Student: The target is an anti-sigma factor antagonist from Streptomyces: MTPIHDADRPARRLRAEQRTAAGIRVVSLHGEIDHNAKDLLRKALGPYDARPAHIVADLGGVTFLDSSGISVFIAAHQQIADAGGWLRIAAPQEAVREVLRLVTVDSVIACYPTLEQALSG

The starting binder is a nanobody, numbered sequentially along its chain: QVQLVESGGGSVQAGGSLRLSCAASGNIQSFFYLGWFRQGPGKEREGVASIFTAVNAIYYTDSVKGRFTISQDNAKNTIYLQMNSLKPEDTAMYFCAGVPWGRIGTGVTEEDFYWGRGTQVTVSS

Predicted starting complex, target first:
């Protein structure tokens, strides 16, 4: 049995990595944020329990964002804020930045052109 | 298809008030985002106030903060814009616009929104 060649693996699936920088949790996202990505995205931004969280979602690798993804960001923003923390968005690519502006998410959740700016706030 | 219909426009003296309504022909909760836009004489259309319907996240442009209030009545499938302390600079055609949950994403523009036909607001000195 010859394995199927791996060239067809979709590069679009959301991947998330995280690290801490100066007490801030940086969640680096890569791929497409659509309906199929909702659970992974929610998990990557969580947990939102009683401890304040300072989170930067780095969208530098995100190539697609729709209403499913936006709703997860808005819900996360509200839950983190209710616990005394904050959520910031960093480095959205042009097409993603435009959809965030179009529906005024950038006036609800702080958006920064670069990761460095989001970290310094 | 859901239609958005604005009403409540008219003429008012500076300092006055108007309430605009935007009625949806279907379920207003099917919209992810609803907002009010305006276009003044010789100007580009600009966003005024908006709401993300599921979480009541609200935005206002700076020039109307503290004077305008957006609100939602789900039972009537309607959003409102209460406009107080009106100024001549608020004179514009006001449009209601929105996008359903399945229709927003990267590559979408304002041309893809559902737009009402507009209602005129004129504020005289």
């Amino acid at each position: 049995m010859t394995p199927i060649h791996d060239a067809d693996r979709p590069a679009r699936r959301l991947r998330a990595e995280q690290r801490t920088a100066a007490g801030i949790r940086v969640v680096s996202l890569h791929g497409e944020i659509d309906h199929n990505a909702k659970d992974l995205l929610r998990k990557a931004l969580g947990p939102y329990d009683a401890r304040p969280a300072h989170i930067v979602a780095d969208l530098g690798g995100v190539t697609f964002l729709d209403s499913s993804g936006i709703s997860v960001f808005i819900a996360a923003h509200q839950q983190i804020a209710d616990a005394g923390g904050w959520l910031r968005i960093a480095a959205p690519q042009e097409a993603v930045r435009e959809v965030l502006r179009l529906v005024t998410v950038d006036s609800v959740i702080a958006c920064y052109p670069t990761l460095e700016q989001a970290l310094s706030g | 298809q859901v239609q958005l219909v604005e009403s409540g426009g008219g003429s008012v003296q500076a300092g006055g008030s108007l309430r605009l309504s935007c009625a949806a022909s279907g379920n207003i909760q099917s919209f992810f985002y609803l907002g009010w836009f305006r276009q003044g004489p010789g100007k580009e259309r600009e966003g005024v106030a908006s709401i993300f319907t599921a979480v009541n996240a609200i935005y206002y442009t700076d020039s109307v903060k503290g004077r305008f209030t957006i609100s939602q009545d789900n039972a009537k499938n309607t959003i409102y814009l209460q406009m107080n302390s009106l100024k001549p600079e608020d004179t514009a055609m006001y449009f209601c616009a929105g996008v359903p949950w399945g229709r927003i994403g990267t590559g979408v523009t304002e041309e893809d929104f559902y737009w009402g036909r507009g209602t005129q607001v004129t504020v005289s000195s």

Tutor: All structures and binding outcomes here are computed predictions, not laboratory measurements.

Student: Say we put leucine in place of the binder's Phe32 and phenylalanine in place of Gly105. Phe32, in CDR1, rests on target Ser67 and Ile70; Gly105, in CDR3, grazes target Leu65, Asp66 and Val99. Gain, loss or no real change?

Tutor: A predicted loss, with no reliable binding pose. Either replacement could be responsible, so we keep the starting design as the baseline.

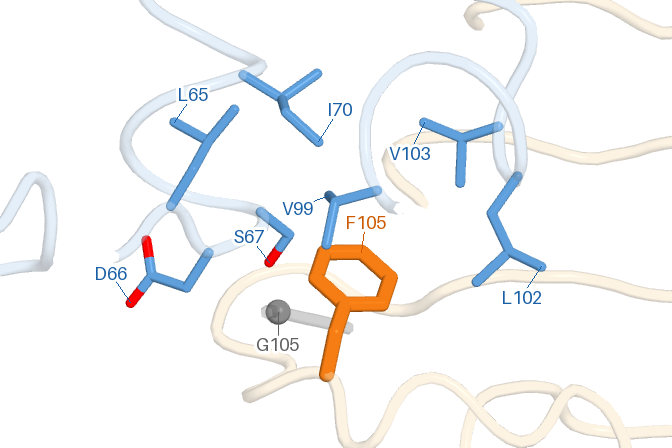
Phenylalanine in place of Gly105 near target Leu65, Asp66 and Val99, with old side chains gray, new ones orange and target residues blue. Dashes in these pictures mark polar contacts in a single prediction; a bond that most other predictions lack is treated as absent in the text.

Student: Next come isoleucine in place of Phe32 and lysine in place of Phe52, a CDR2 residue lying against target Ile74, Val103 and Val105. Where does this design land?

Tutor: Far below the baseline in predicted binding, without a dependable pose. Burying a charge among hydrophobic residues is probably costly, though isoleucine may contribute.

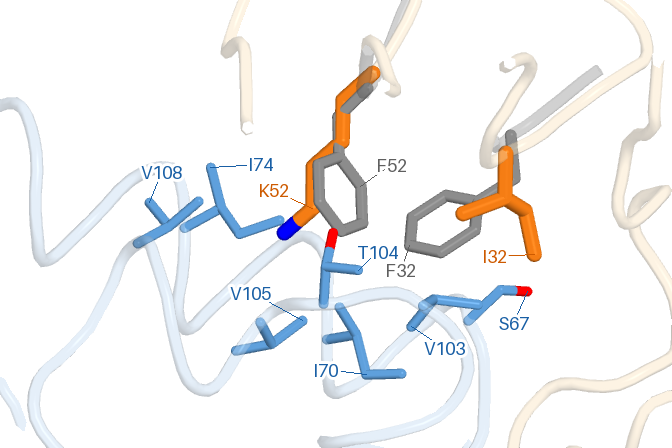
Lysine and isoleucine in place of Phe52 and Phe32, overlaid on the earlier pose near target Ile70, Ile74 and Val103.

Student: Is binding gained or reduced with tyrosine in place of that Phe52 and valine in place of Glu111, which has no stable target contact?

Tutor: Gained, the predictions say, making this the baseline. Tyr52 still meets target Ile74 and Val105, and hydrogen-bonds to Thr104 and the Val103 backbone. Val111 has no lasting contact, but neither replacement can take sole credit.

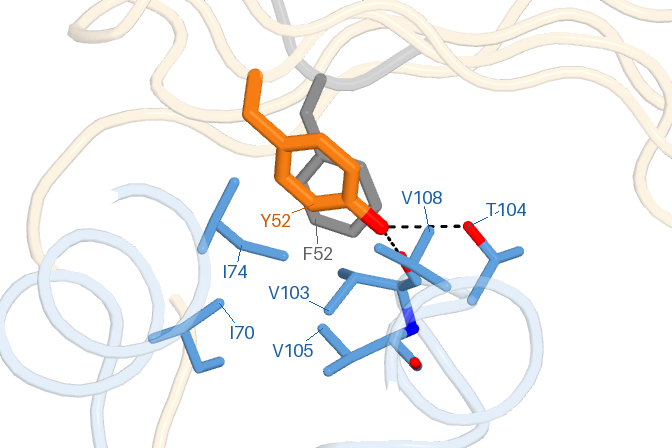
Tyrosine in place of Phe52 near target Ile74, Val103, Thr104 and Val105.

Student: Take methionine in place of the new Tyr52 and tryptophan in place of Tyr59, which leans on target His77 and Val108. Better, worse or tie?

Tutor: A predicted tie, so the baseline stays. Met52 retains only target Val105, while Trp59 meets target Thr104 and Ser107. A large nonpolar side chain may suffice at 52, unless tryptophan is compensating.

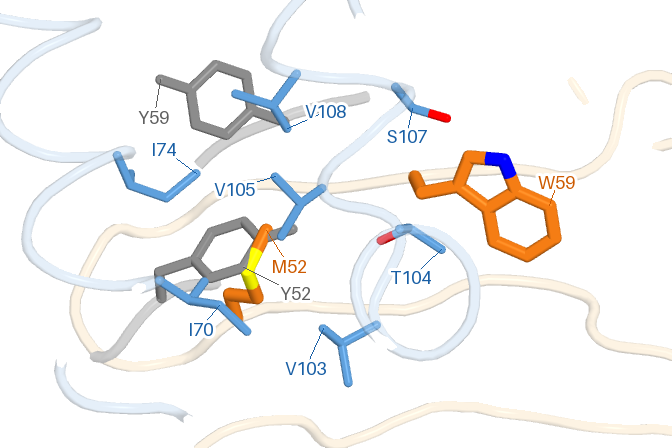
Methionine and tryptophan in place of Tyr52 and Tyr59, near target Thr104, Val105 and Ser107.

Student: Would alanine in place of Tyr52, the ring against target Ile74 and Val105, beat the baseline?

Tutor: Probably not; it is predicted to fall far short, with no trustworthy pose. A methyl group is presumably too small to cover that hydrophobic patch.

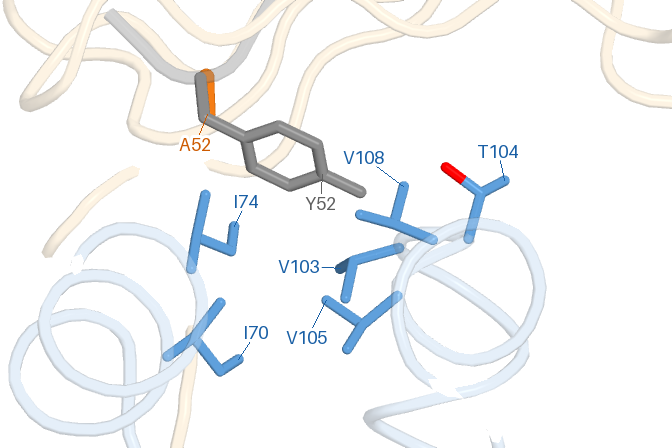
Alanine in place of Tyr52 near target Ile74 and Val105.

Student: Suppose we use tryptophan in place of Tyr33, which touches target Val103, and glycine in place of Tyr59, beside target His77 and Val108. Any gain or loss?

Tutor: No real predicted change, and neither is kept. Trp33 holds target Val103 and hydrogen-bonds to its backbone and to Thr104, while binder Tyr52 loses its Thr104 bond. Gly59 only brushes the target. Gains and losses may cancel.

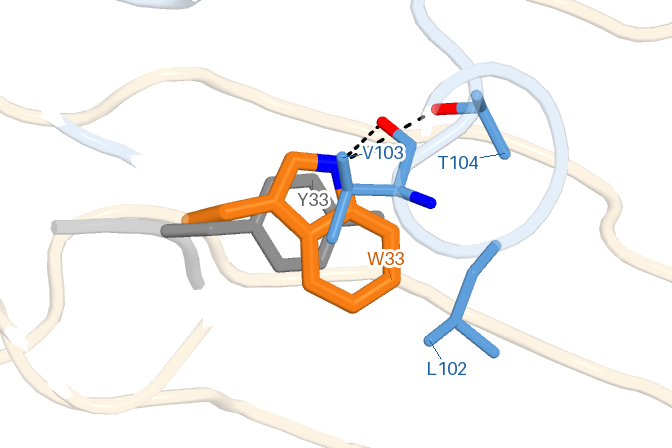
Tryptophan in place of Tyr33 near target Leu102, Val103 and Thr104.

Student: Where do we land with arginine in place of Tyr52, on that hydrophobic patch, and aspartate in place of Glu110, which contacts target Leu102?

Tutor: Far below the baseline, computationally, with no convincing pose. As with lysine, charge probably suits the patch poorly, though aspartate's effect is not separated.

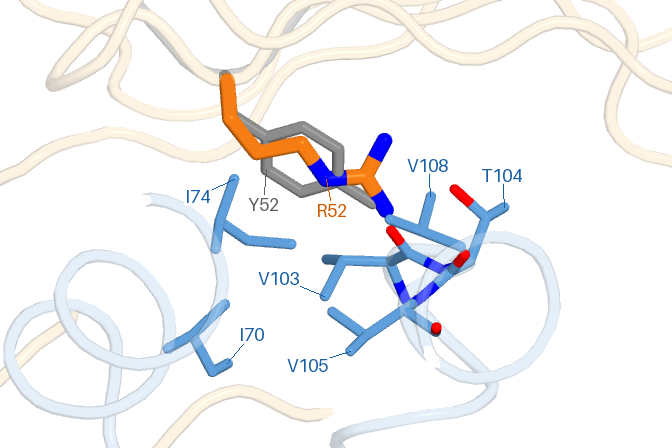
Arginine in place of Tyr52, overlaid on the earlier pose near target Ile74, Val103 and Val105.

Student: Binder Ala54, in CDR2, just reaches target Ser71. Is binding gained or reduced with glutamate in its place?

Tutor: Gained in the model, so this becomes the baseline. Glu54 forms a salt bridge with target Lys38. That pairing of opposite charges may outweigh what slips in CDR3: Thr106's hydrogen bonds to target Leu65, and Glu110's contact with target Leu102.

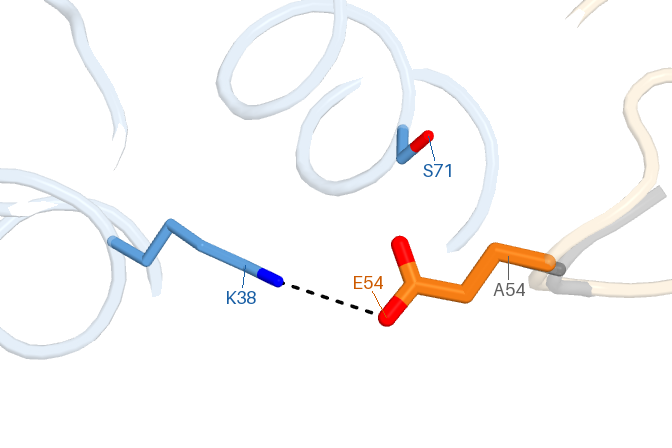
Glutamate in place of Ala54 with target Lys38 and Ser71.

Student: Now histidine in place of Val55, which sits on target Ile74 and Ala75, and alanine in place of Thr106, which skims target Phe64. Better, worse or tie?

Tutor: Predicted to be better, and both carry forward. His55 keeps only target Ala75; Ala106 lightly touches target Thr63, Ala95 and Val99. These contacts do not explain the gain.

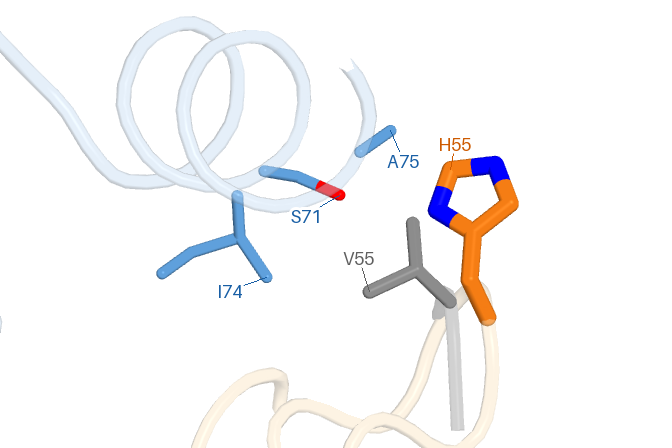
Histidine in place of Val55 near target Ser71, Ile74 and Ala75.

Student: Would phenylalanine in place of Tyr52, which hydrogen-bonds to target Val103 and Thr104, beat this baseline?

Tutor: Probably not; they are predicted to be even, and tyrosine stays. Phe52 covers target Ile74, Val103 and Val105. Binder Glu54 loses its salt bridge, while His55 gains a backbone hydrogen bond with target Gln78. Bulk at 52 seems to matter more than the hydroxyl.

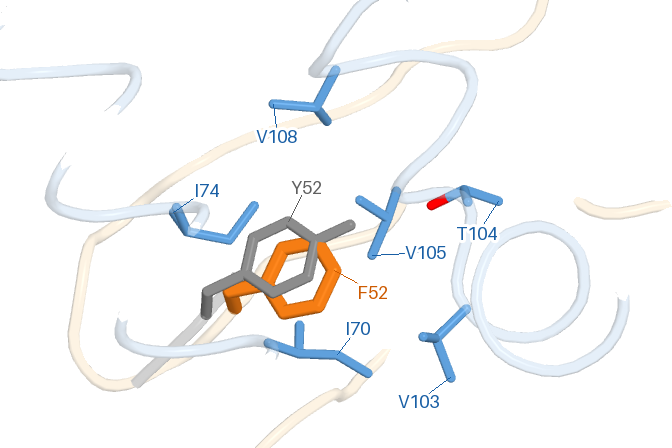
Phenylalanine in place of Tyr52 near target Ile74, Val103 and Val105.

Student: Say we put alanine in place of the binder's Val108, which grazes target Glu98 and Leu102. Gain, loss or no real change?

Tutor: No real change is predicted, so valine remains. Ala108 makes no steady contact, suggesting that those glancing touches contribute little.

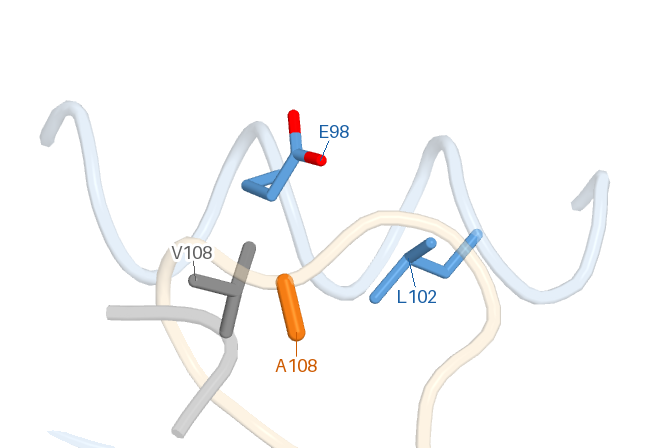
Alanine in place of binder Val108 near target Glu98 and Leu102.

Student: Consider tyrosine in place of Phe32, now against target Ser67, Ile70 and Val103, with threonine in place of Tyr59, against target His77 and Val108. Where does that land?

Tutor: Far below the baseline in the predictions, with no credible pose. Position 59 tolerated glycine in another pairing, so suspicion falls on a hydroxyl crowding Phe32's largely nonpolar site.

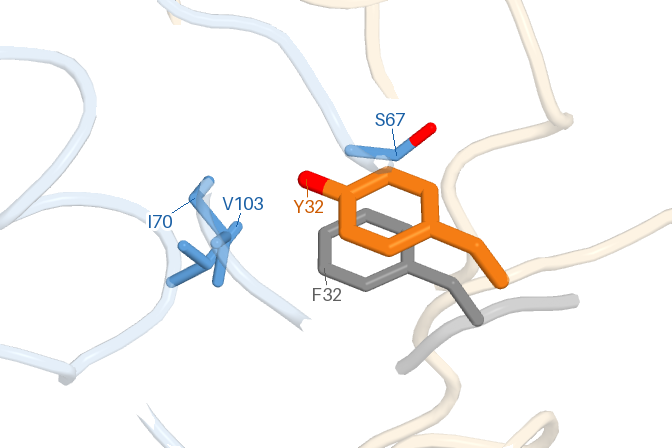
Tyrosine in place of Phe32 near target Ser67, Ile70 and Val103.

Student: Is binding gained or reduced with arginine in place of Gly107, a CDR3 residue just touching target Ala95?

Tutor: Neither; predicted binding is about level, and glycine stays. Arg107 meets target Phe64 and forms a salt bridge with target Glu32, but approaches the positive target Arg12. Attraction and repulsion may offset each other.

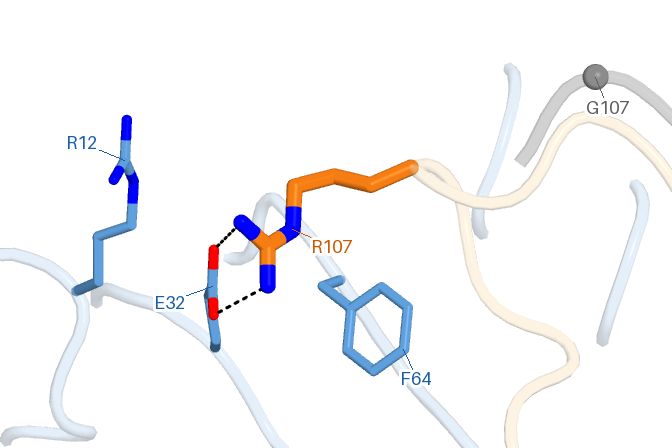
Arginine in place of Gly107 near target Arg12, Glu32 and Phe64, with the old binder overlaid on the new pose.

Student: Take alanine in place of Tyr52, on target Ile74 and Val105, with histidine in place of Tyr59, on target His77 and Val108. Better, worse or tie?

Tutor: Predicted to be far worse, with no reliable pose, so the baseline holds. Ala52 alone did the same, making lost bulk the likely cause.

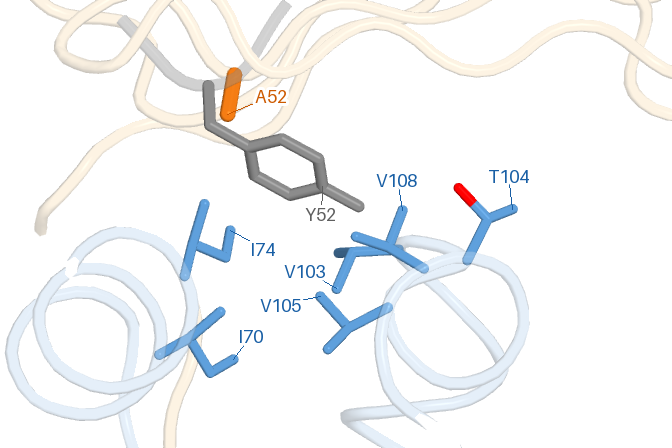
Alanine in place of Tyr52 near target Ile74, Val103 and Val105.

Student: Binder Tyr33 touches target Val103, and binder Phe113 touches target Leu102 and Val103. Would serine in place of Tyr33 and tryptophan in place of Phe113 beat the baseline?

Tutor: Probably not; the model puts it far behind. Ser33 has no stable contact, and Trp113 keeps only target Val103. Thinner coverage of these nonpolar residues may explain it, but the replacements are not separated.

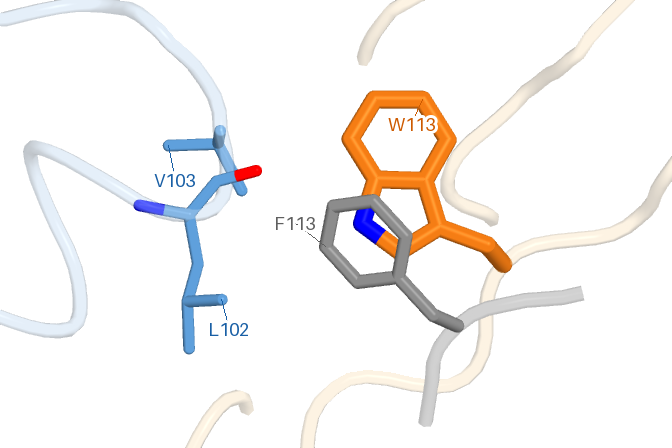
Tryptophan in place of Phe113 near target Leu102 and Val103.

Student: What about just leucine in place of Phe32, the ring on target Ser67, Ile70 and Val103? Gain, loss or no real change?

Tutor: A large predicted loss, with no dependable pose, so phenylalanine stays. Leucine is hydrophobic too, which suggests the ring's size and flat shape matter.

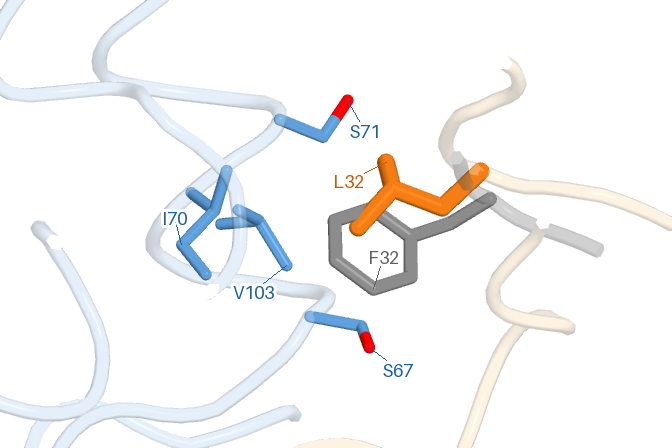
Leucine in place of Phe32 near target Ser67, Ile70 and Val103.

Student: Which design is best overall?

Tutor: The one carrying Tyr52, Glu54, His55, Ala106 and Val111. It has a confidently modelled interface and is predicted to bind far better than the start: QVQLVESGGGSVQAGGSLRLSCAASGNIQSFFYLGWFRQGPGKEREGVASIYTEHNAIYYTDSVKGRFTISQDNAKNTIYLQMNSLKPEDTAMYFCAGVPWGRIGAGVTEVDFYWGRGTQVTVSS

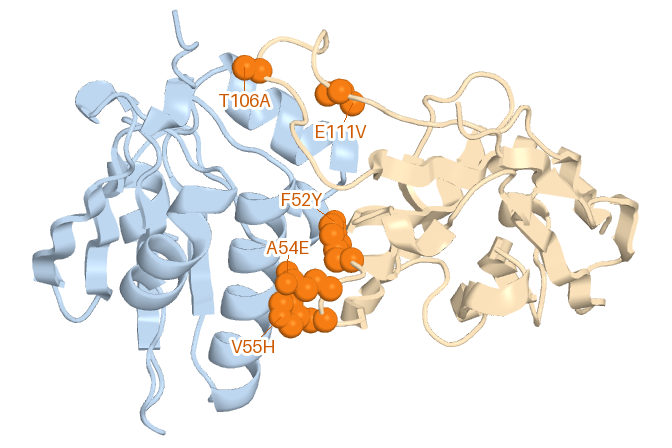
The final complex, with the target pale blue, the binder pale orange and changed side chains as orange spheres.

Student: What does this target want from a binder?

Tutor: The predictions favor covering its hydrophobic surface around Ile70, Ile74, Leu102, Val103 and Val105. Binder position 32 prefers phenylalanine, and 52 needs a large uncharged side chain: tyrosine, phenylalanine or possibly methionine. Aromatic rings at 33 and 113 appear useful around target Val103, and glutamate at 54 suits target Lys38. Binder Ser50, Trp101 and Ile104 also make contacts but are never varied, while binder positions 59, 107 and 108 seem more forgiving.

The predictions argue against leucine at 32 and alanine at 52. On evidence from paired replacements only, they also discourage isoleucine or tyrosine at 32, positive charge at 52, and serine at 33 combined with tryptophan at 113.